Designing a nanobody against an AsnC family regulator

The target is an AsnC family transcriptional regulator from Roseobacteraceae, possibly just one domain of the protein. Its site is a largely helical patch bordered by loop and strand, where acidic and hydrophobic side chains sit close together.

Target sequence: MTTCVFIQIRCKPGTTYRVAEEIALKEIHSELHSTSGEYDLLMKLYVPSGEDVGKYINDRLLDIPEIERTLTTLTFKAF

Starting nanobody: QVQLQESGGGLVQPGGSLRLSCAASGTDISLLLAGWYRQAPGKERELVASIGVTGRLKYAESVEGRFTISRDNVKNTLYLQMNSLKPEDTAMYYCRDIFRNSWGQGTQVTVSS

Predicted structure:
């Protein structure tokens, strides 16, 4: 069973499109949106069963230096 | 609706050159994260090169120094200049609007003596 996760991403000023491009090239997301407010991007992704959620995400985002901050929200049930 | 049409493929000898073109319609090529992908028989499709909205370039290690991606915003066309071609470059080549996940139909490149 996969785990649905939402990640809010804050990018260095002026780099949001560059970060979105890096994420798109990695092809890991199911949805990626630009957002207003404290964060710049909202990413939806599915983590495969048996994976460590934190490691899975870090392994895929760690090499994007323009990401300043993330806020990860695990989900348990979709209605 | 974005439509992408590749051309310029063909048969070429090792060490030769080709230039692939991808004509875009329904959008402005300068506003895309655009890329060239290739798929050899029995293999997965792989990124060859991409050009971002700001002009940022990326290349696969296997083609760096030999291939050049570019675009002509007046002609609304993406290019892949392929130099020093090798037999392992033989593949179907596709252009892609990466954010929209839209693909062209592909153009065959065959490098063979």
């Amino acid at each position: 069973m996969t785990t649905c996760v939402f990640i809010q991403i804050r990018c260095k000023p002026g780099t949001t499109y560059r970060v979105a491009e890096e994420i798109a090239l990695k092809e890991i997301h199911s949805e990626l949106h630009s957002t207003s407010g404290e964060y710049d991007l909202l990413m939806k992704l599915y983590v495969p069963s048996g994976e460590d959620v934190g490691k899975y995400i870090n392994d895929r985002l760690l090499d994007i230096p323009e990401i300043e901050r993330t806020l990860t929200t695990l989900t348990f049930k979709a209605f | 609706q974005v439509q992408l049409q590749e051309s310029g493929g063909g048969l070429v000898q090792p060490g030769g050159s080709l230039r692939l073109s991808c004509a875009a319609s329904g959008t402005d090529i300068s506003l895309l994260l655009a890329g060239w992908y290739r798929q050899a028989p029995g293999k997965e499709r792989e990124l060859v090169a991409s050009i971002g909205v700001t002009g940022r370039l990326k290349y696969a290690e296997s083609v760096e120094g030999r291939f050049t991606i570019s675009r002509d915003n007046v002609k609304n066309t993406l290019y892949l200049q392929m130099n020093s071609l090798k037999p392992e470059d033989t593949a179907m080549y596709y252009c892609r609007d990466i954010f929209r996940n839209s693909w062209g139909q592909g153009t065959q490149v065959t490098v063979s003596s």

All structures here are computer models, and every binding effect is predicted from them rather than measured. Numbering runs sequentially along each chain, without an antibody scheme.

At the start, the binder's Leu33 (CDR1) and Ile98 and Phe99 (CDR3) cover the target's Ala20, Glu21, Ala24 and Leu25. In CDR2, Val53 touches target Tyr17, while Arg56 and Lys58 pair with target Glu22. Arg96 in CDR3 pairs with target Glu27. All substitutions are in the binder, and each mutant is compared with the baseline, the best design so far.

Q: Do V53I, T54H and R96N weaken the interaction?

A: Yes, it is predicted to weaken, and the mutant cannot be placed reliably. Asn96 lacks the charge that paired arginine with target Glu27. That may matter, but so may extra bulk at Val53, beside target Tyr17, or at the neighbouring Thr54.

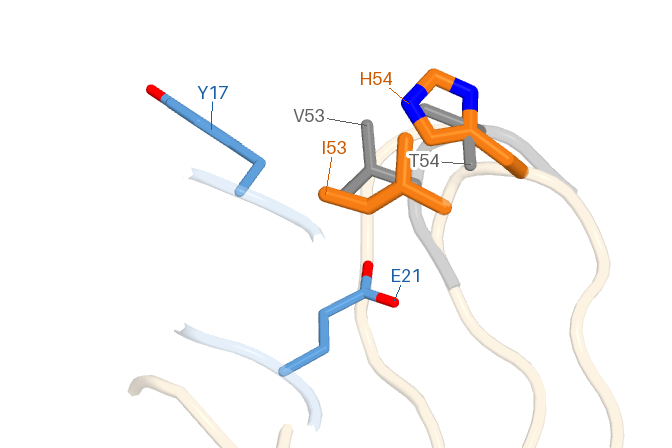
V53I and T54H near target Tyr17 and Glu21, with old side chains gray, new ones orange and target residues blue. Only one of the repeated predictions is pictured each time, with dashes for its possible hydrogen bonds; the text goes by what most predictions agree on, which may be fewer bonds.

Q: What's the verdict on L33I, V53P and F99L?

A: Very unfavourable, with much weaker predicted binding and no dependable pose. Leu33 and Phe99 both lay against the target helix. Isoleucine branches closer to the backbone and leucine lacks a flat ring, so either could spoil the fit, though proline's part is unknown.

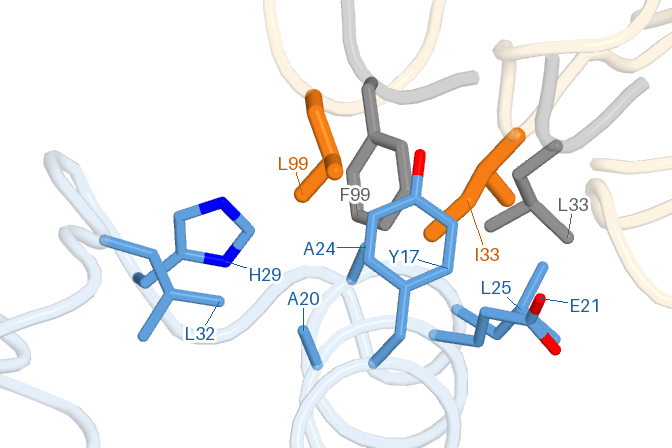
F99L and L33I beside target Ala20, Glu21, Ala24 and Leu25.

Q: How do L33F and V53P change binding?

A: They boost predicted binding, and this mutant becomes the baseline. Phe33 keeps leucine's contacts with target Glu21 and Leu25 and also reaches Ala24, whose small side chain plausibly leaves room for a ring. Pro53 still touches target Tyr17 but loses the backbone hydrogen bond to Glu21. Elsewhere, framework Tyr37 gains a hydrogen bond to target Glu27, Arg56 a salt bridge to target Glu21, and Ile98 a backbone hydrogen bond to target His29.

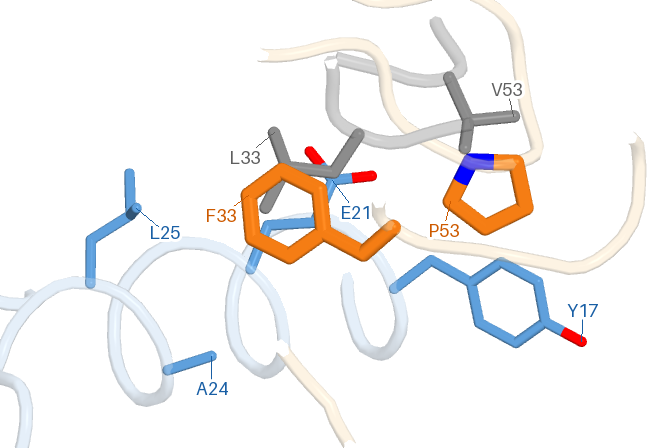
L33F and V53P with target Tyr17, Glu21, Ala24 and Leu25.

Q: Any benefit from F33I, G52A, P53N and R96Y?

A: None. They are a large predicted liability, leaving the binding mode uncertain. The ring at 33 and the charge facing target Glu27 both go, while CDR2 changes beside target Tyr17 and Glu21. No single cause can be picked out.

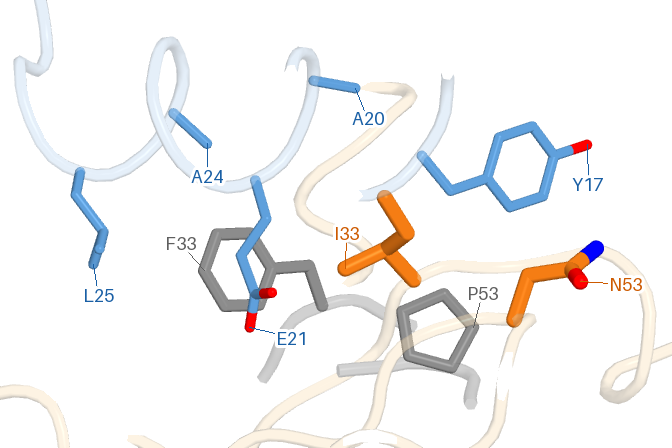
F33I and P53N near target Tyr17, Glu21, Ala24 and Leu25.

Q: Do R56Q and R96H weaken the interaction?

A: Yes, sharply in the prediction, and no trustworthy complex emerges. The arginines formed salt bridges with target Glu21 and Glu27. Glutamine is neutral and histidine mostly so, which suggests that this acidic surface needs positive partners.

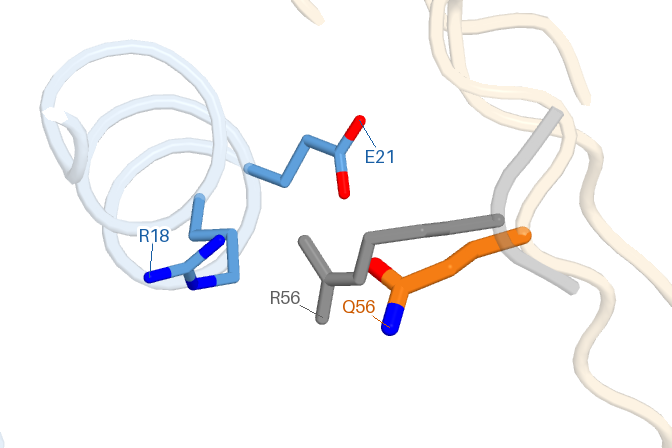
R56Q beside target Arg18 and Glu21.

Q: What's the verdict on F33R, R56D and R96H?

A: Strongly unfavourable for predicted binding, with the pose unresolved. The same arginines go, and Asp56 could repel target Glu21. Arg33 restores a positive charge, but where a ring covered target Ala24 and Leu25, probably a poor place to bury one.

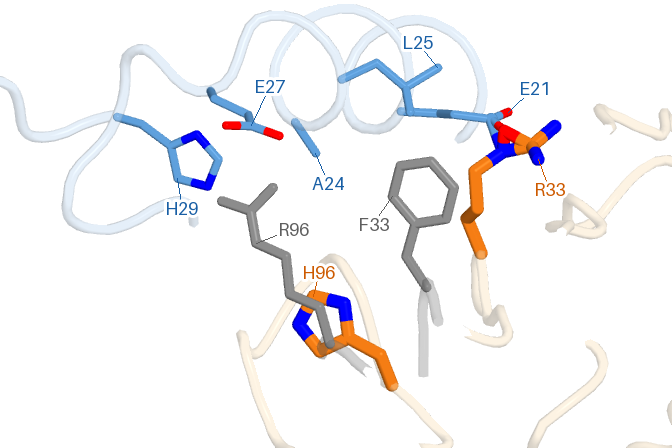
F33R and R96H with target Glu21, Ala24, Leu25, Glu27 and His29.

Q: How do F33N and I98Y change binding?

A: They badly erode predicted binding, and the mutant finds no convincing position. Phe33 and Ile98 both covered target Ala24 and Leu25. Small, polar asparagine may leave that patch exposed, while tyrosine may crowd it.

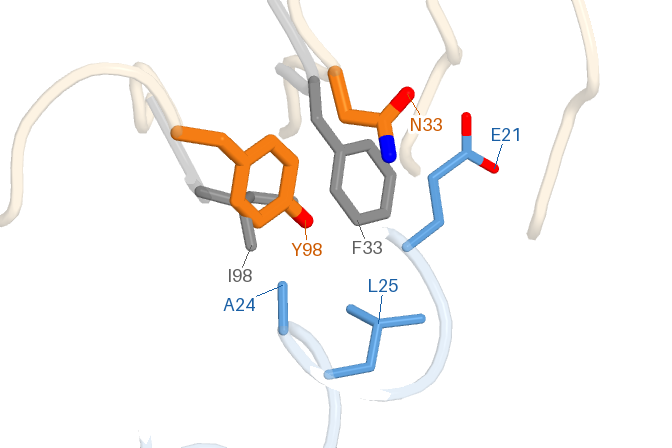
I98Y and F33N, laid onto the earlier design's pose, near target Glu21, Ala24 and Leu25.

Q: Any benefit from G52P, P53L, I98Y and F99Y?

A: No, predicted binding falls steeply and the docking is unreliable. Moving the proline may reshape CDR2. Meanwhile, CDR3 takes on more bulk and polar hydroxyls where Ile98 met target Ala24 and Leu25, and Phe99 met target Ala20 and Leu32.

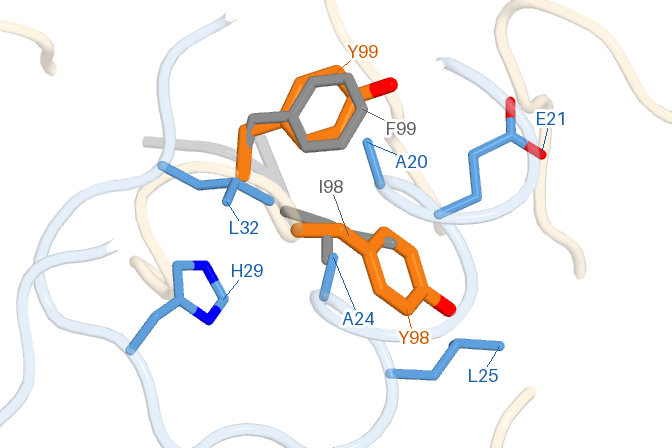
F99Y and I98Y among target Ala20, Glu21, Ala24, Leu25, His29 and Leu32.

Q: Do G52S and R96K weaken the interaction?

A: No, it is predicted to tighten, and both enter the baseline. Ser52 rests against target Glu21, which glycine only grazed. Lys96 stays positive but gives up the salt bridge to target Glu27, so that bridge appears dispensable. Tyr37 also loses its hydrogen bond, and Pro53 leaves target Tyr17. The contacts do not readily explain the gain.

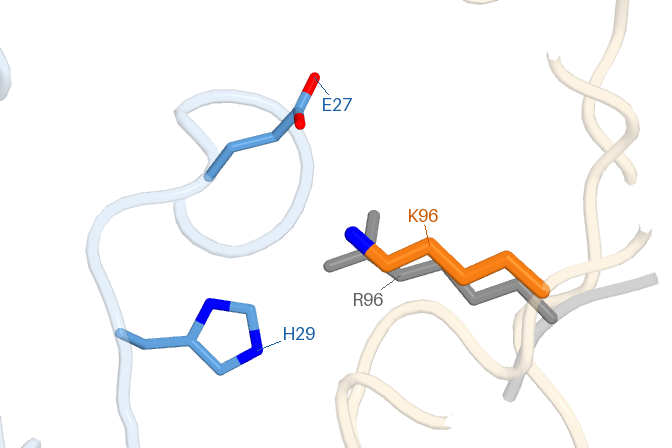
R96K near target Glu27 and His29.

Q: What's the verdict on T54N and R56L?

A: Unfavourable, with weaker predicted binding. Arg56 lay against target Arg18 and paired with Glu21, whereas neither Leu56 nor Asn54 holds a lasting contact. Ser52 also slips off target Glu21, so CDR2 seems to lose its grip.

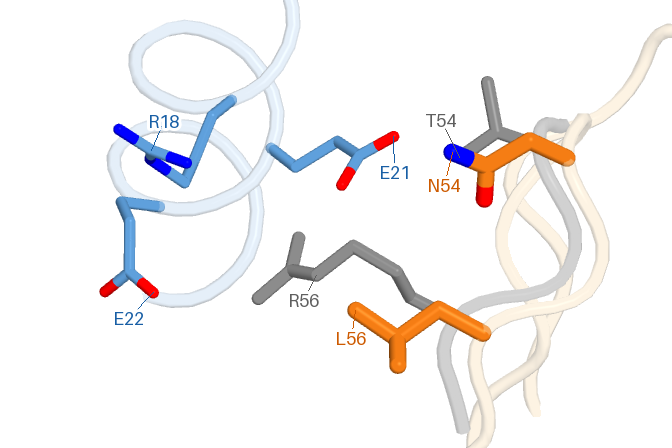
R56L and T54N near target Arg18, Glu21 and Glu22.

Q: How do S52A, R56Q and F99P change binding?

A: They greatly erode predicted binding, with no credible pose. Position 52 loses its hydroxyl and 56 its charge, both beside target Glu21. Proline removes the ring at 99 and constrains a backbone that hydrogen-bonded to target His29. Any of these could contribute.

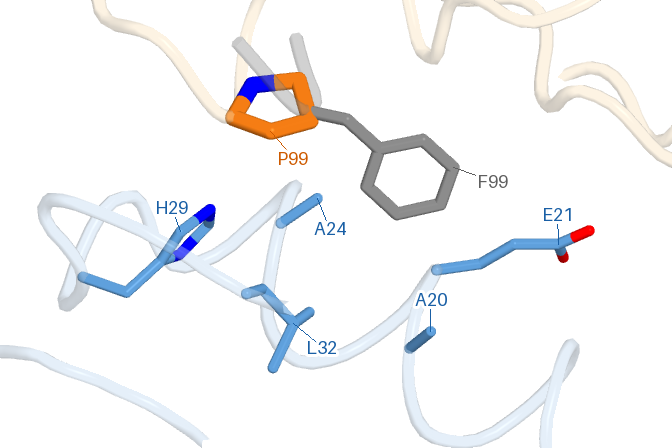
F99P with target Ala20, Glu21, Ala24, His29 and Leu32.

Q: Any benefit from S52G, P53V, K58R and I98M?

A: Yes, a predicted benefit, making this the baseline. Gly52 and Val53 return, with valine's backbone hydrogen bond to target Glu21. Arg58 keeps lysine's contact with target Leu25 and adds a salt bridge to Glu22, while Arg56 now pairs with Glu22 instead of Glu21. Met98 loses contact with target Ala24 and Leu25 but keeps the backbone bond to His29, and Tyr37 regains its bond to target Glu27. The polar gains may outweigh the lost packing.

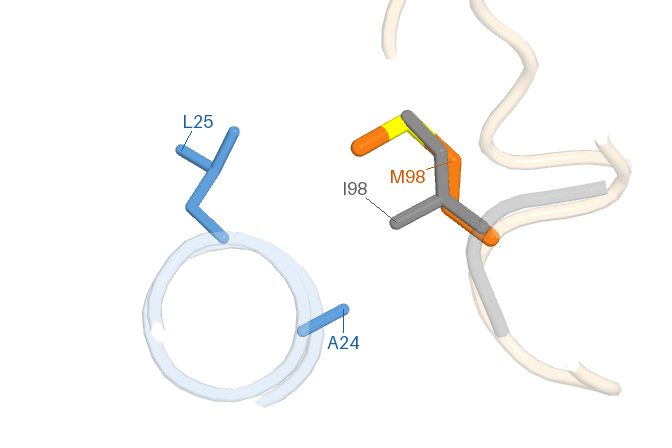
I98M beside target Ala24 and Leu25.

Q: Do F33Y, S50T and R58L weaken the interaction?

A: No, the predicted interaction is essentially unaffected, so the baseline stands. Tyr33 covers the same residues as phenylalanine, and Thr50, like serine, only brushes target Leu25. Leu58 keeps its Leu25 contact, but both salt bridges to target Glu22 vanish. A new one between Lys96 and target Glu27 may compensate.

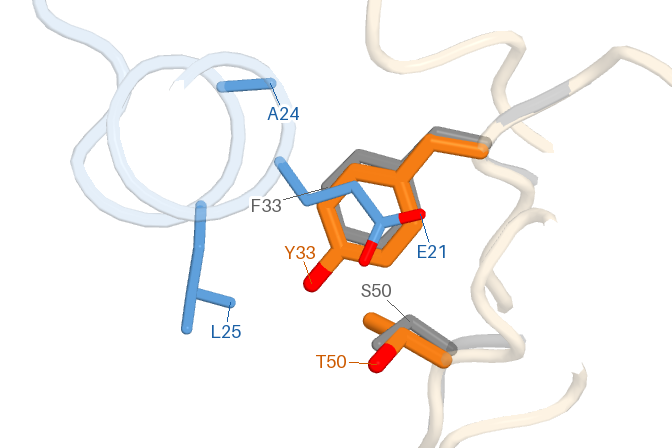
F33Y and S50T near target Glu21, Ala24 and Leu25.

Q: What's the verdict on G52D, R56K, F99R and N101Y?

A: Very unfavourable in the prediction, and the arrangement cannot be trusted. Asp52 brings a negative charge near target Glu21, and Arg99 puts a positive one on a largely hydrophobic patch. Tyr101 replaces the CDR3 asparagine that hydrogen-bonded to target His29's backbone. Lys56 keeps its charge, and its own effect is unknown.

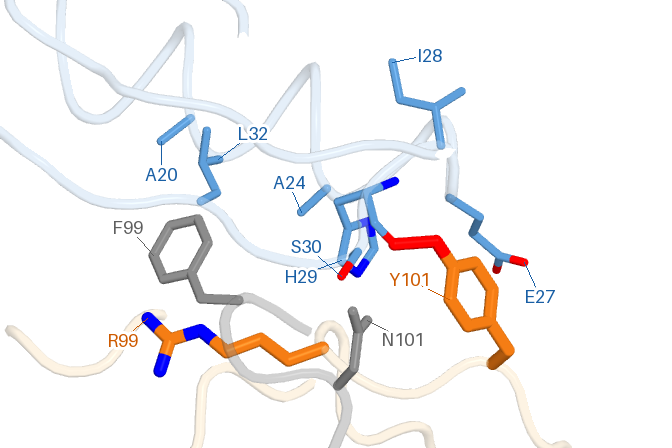
F99R and N101Y near target Ala20, Ala24, Glu27, His29 and Leu32.

Q: How do S30G, L32I and T54S change binding?

A: They boost predicted binding and join the baseline. Binder positions 30 and 32 in CDR1 make no persistent target contact before or after, and 54 still just skims target Glu21. Phe99 even loses touch with target Ala24. The contacts leave this gain unexplained, though loop shape might play a part.

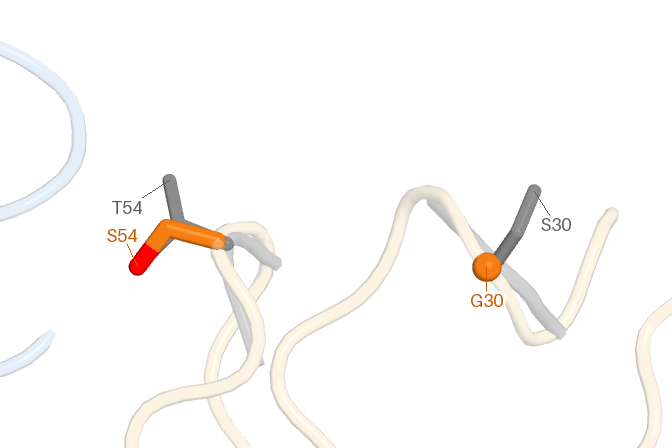
T54S and S30G, with no target residue close enough to be drawn.

Q: Any benefit from V53R, R56E and N101S?

A: None, they are a major predicted liability. Arg53 adds packing and a hydrogen bond with target Tyr17, but Glu56 trades the salt bridge to target Glu22 for a like charge near Glu21. Ser101 loses asparagine's hold on target His29. These costs probably outweigh the new contacts.

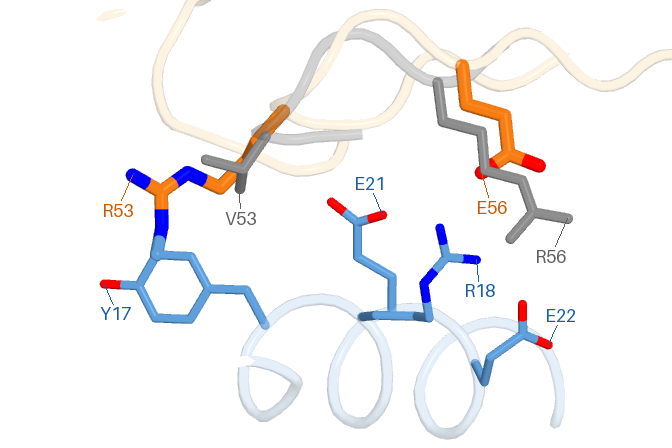
V53R and R56E with target Tyr17, Arg18, Glu21 and Glu22.

Q: Do S54E and M98G weaken the interaction?

A: Yes, it is predicted to weaken. Gly98 keeps the backbone bond to target His29, and Lys96, Phe99 and Asn101 gain contacts, although Tyr37 no longer lies against target Glu27. Possibly glycine loosens CDR3, or Glu54 is unwelcome near target Glu21.

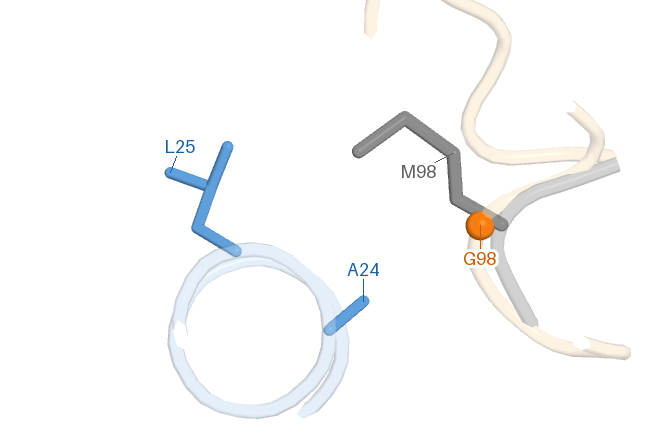
M98G beside target Ala24 and Leu25.

Q: What's the verdict on F33L and G52W?

A: Strongly unfavourable, with much weaker predicted binding. Leu33 no longer reaches target Ala24. Trp52 presses against target Glu21 and Leu25, and other packing grows, but Arg56 and Arg58 both lose target Glu22, and Arg58 also leaves Leu25. The bulky ring may push them aside.

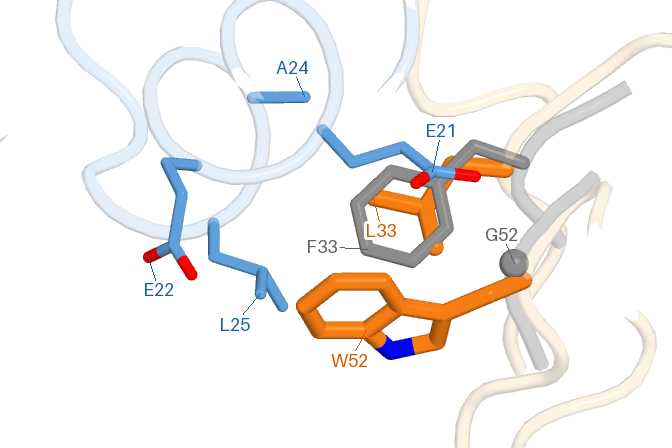
F33L and G52W with target Glu21, Glu22, Ala24 and Leu25.

The best design overall carries S30G, L32I, L33F, T54S, K58R, R96K and I98M. It is predicted to bind far better than the start, with a confidently modelled interface.

Final nanobody: QVQLQESGGGLVQPGGSLRLSCAASGTDIGLIFAGWYRQAPGKERELVASIGVSGRLRYAESVEGRFTISRDNVKNTLYLQMNSLKPEDTAMYYCKDMFRNSWGQGTQVTVSS

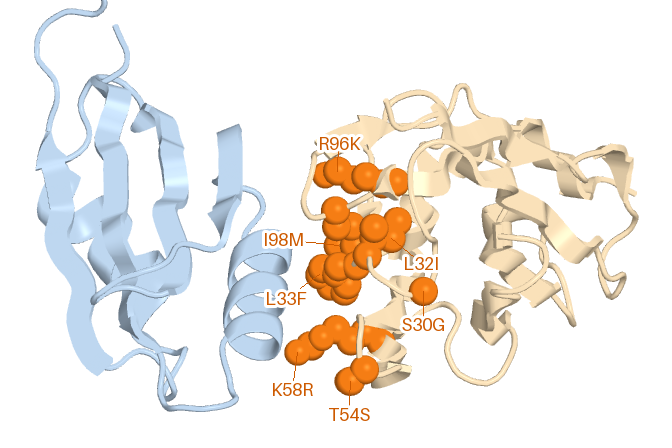
The final complex, with the target pale blue, the binder pale orange and side chains that differ from the start as orange spheres.

Because the substitutions come in groups, the lessons are inferences. The predictions favor an aromatic ring at binder position 33, over target Glu21, Ala24 and Leu25, with Phe99 beside it on target Ala20 and Glu21. They favor arginines at 56 and 58 facing target Glu22, although 58 tolerates leucine in one mutant. Hydrogen bonds complete the interface, from Tyr37 to target Glu27, from Val53's backbone to target Glu21, and from Asn101 and the backbones of 98 and 99 to target His29.

Position 52 does best with glycine or serine, 96 with a positive side chain, and 98 with methionine or isoleucine. The predictions argue against acidic residues in CDR2, a large residue at 52, and replacing Arg56 or Phe99.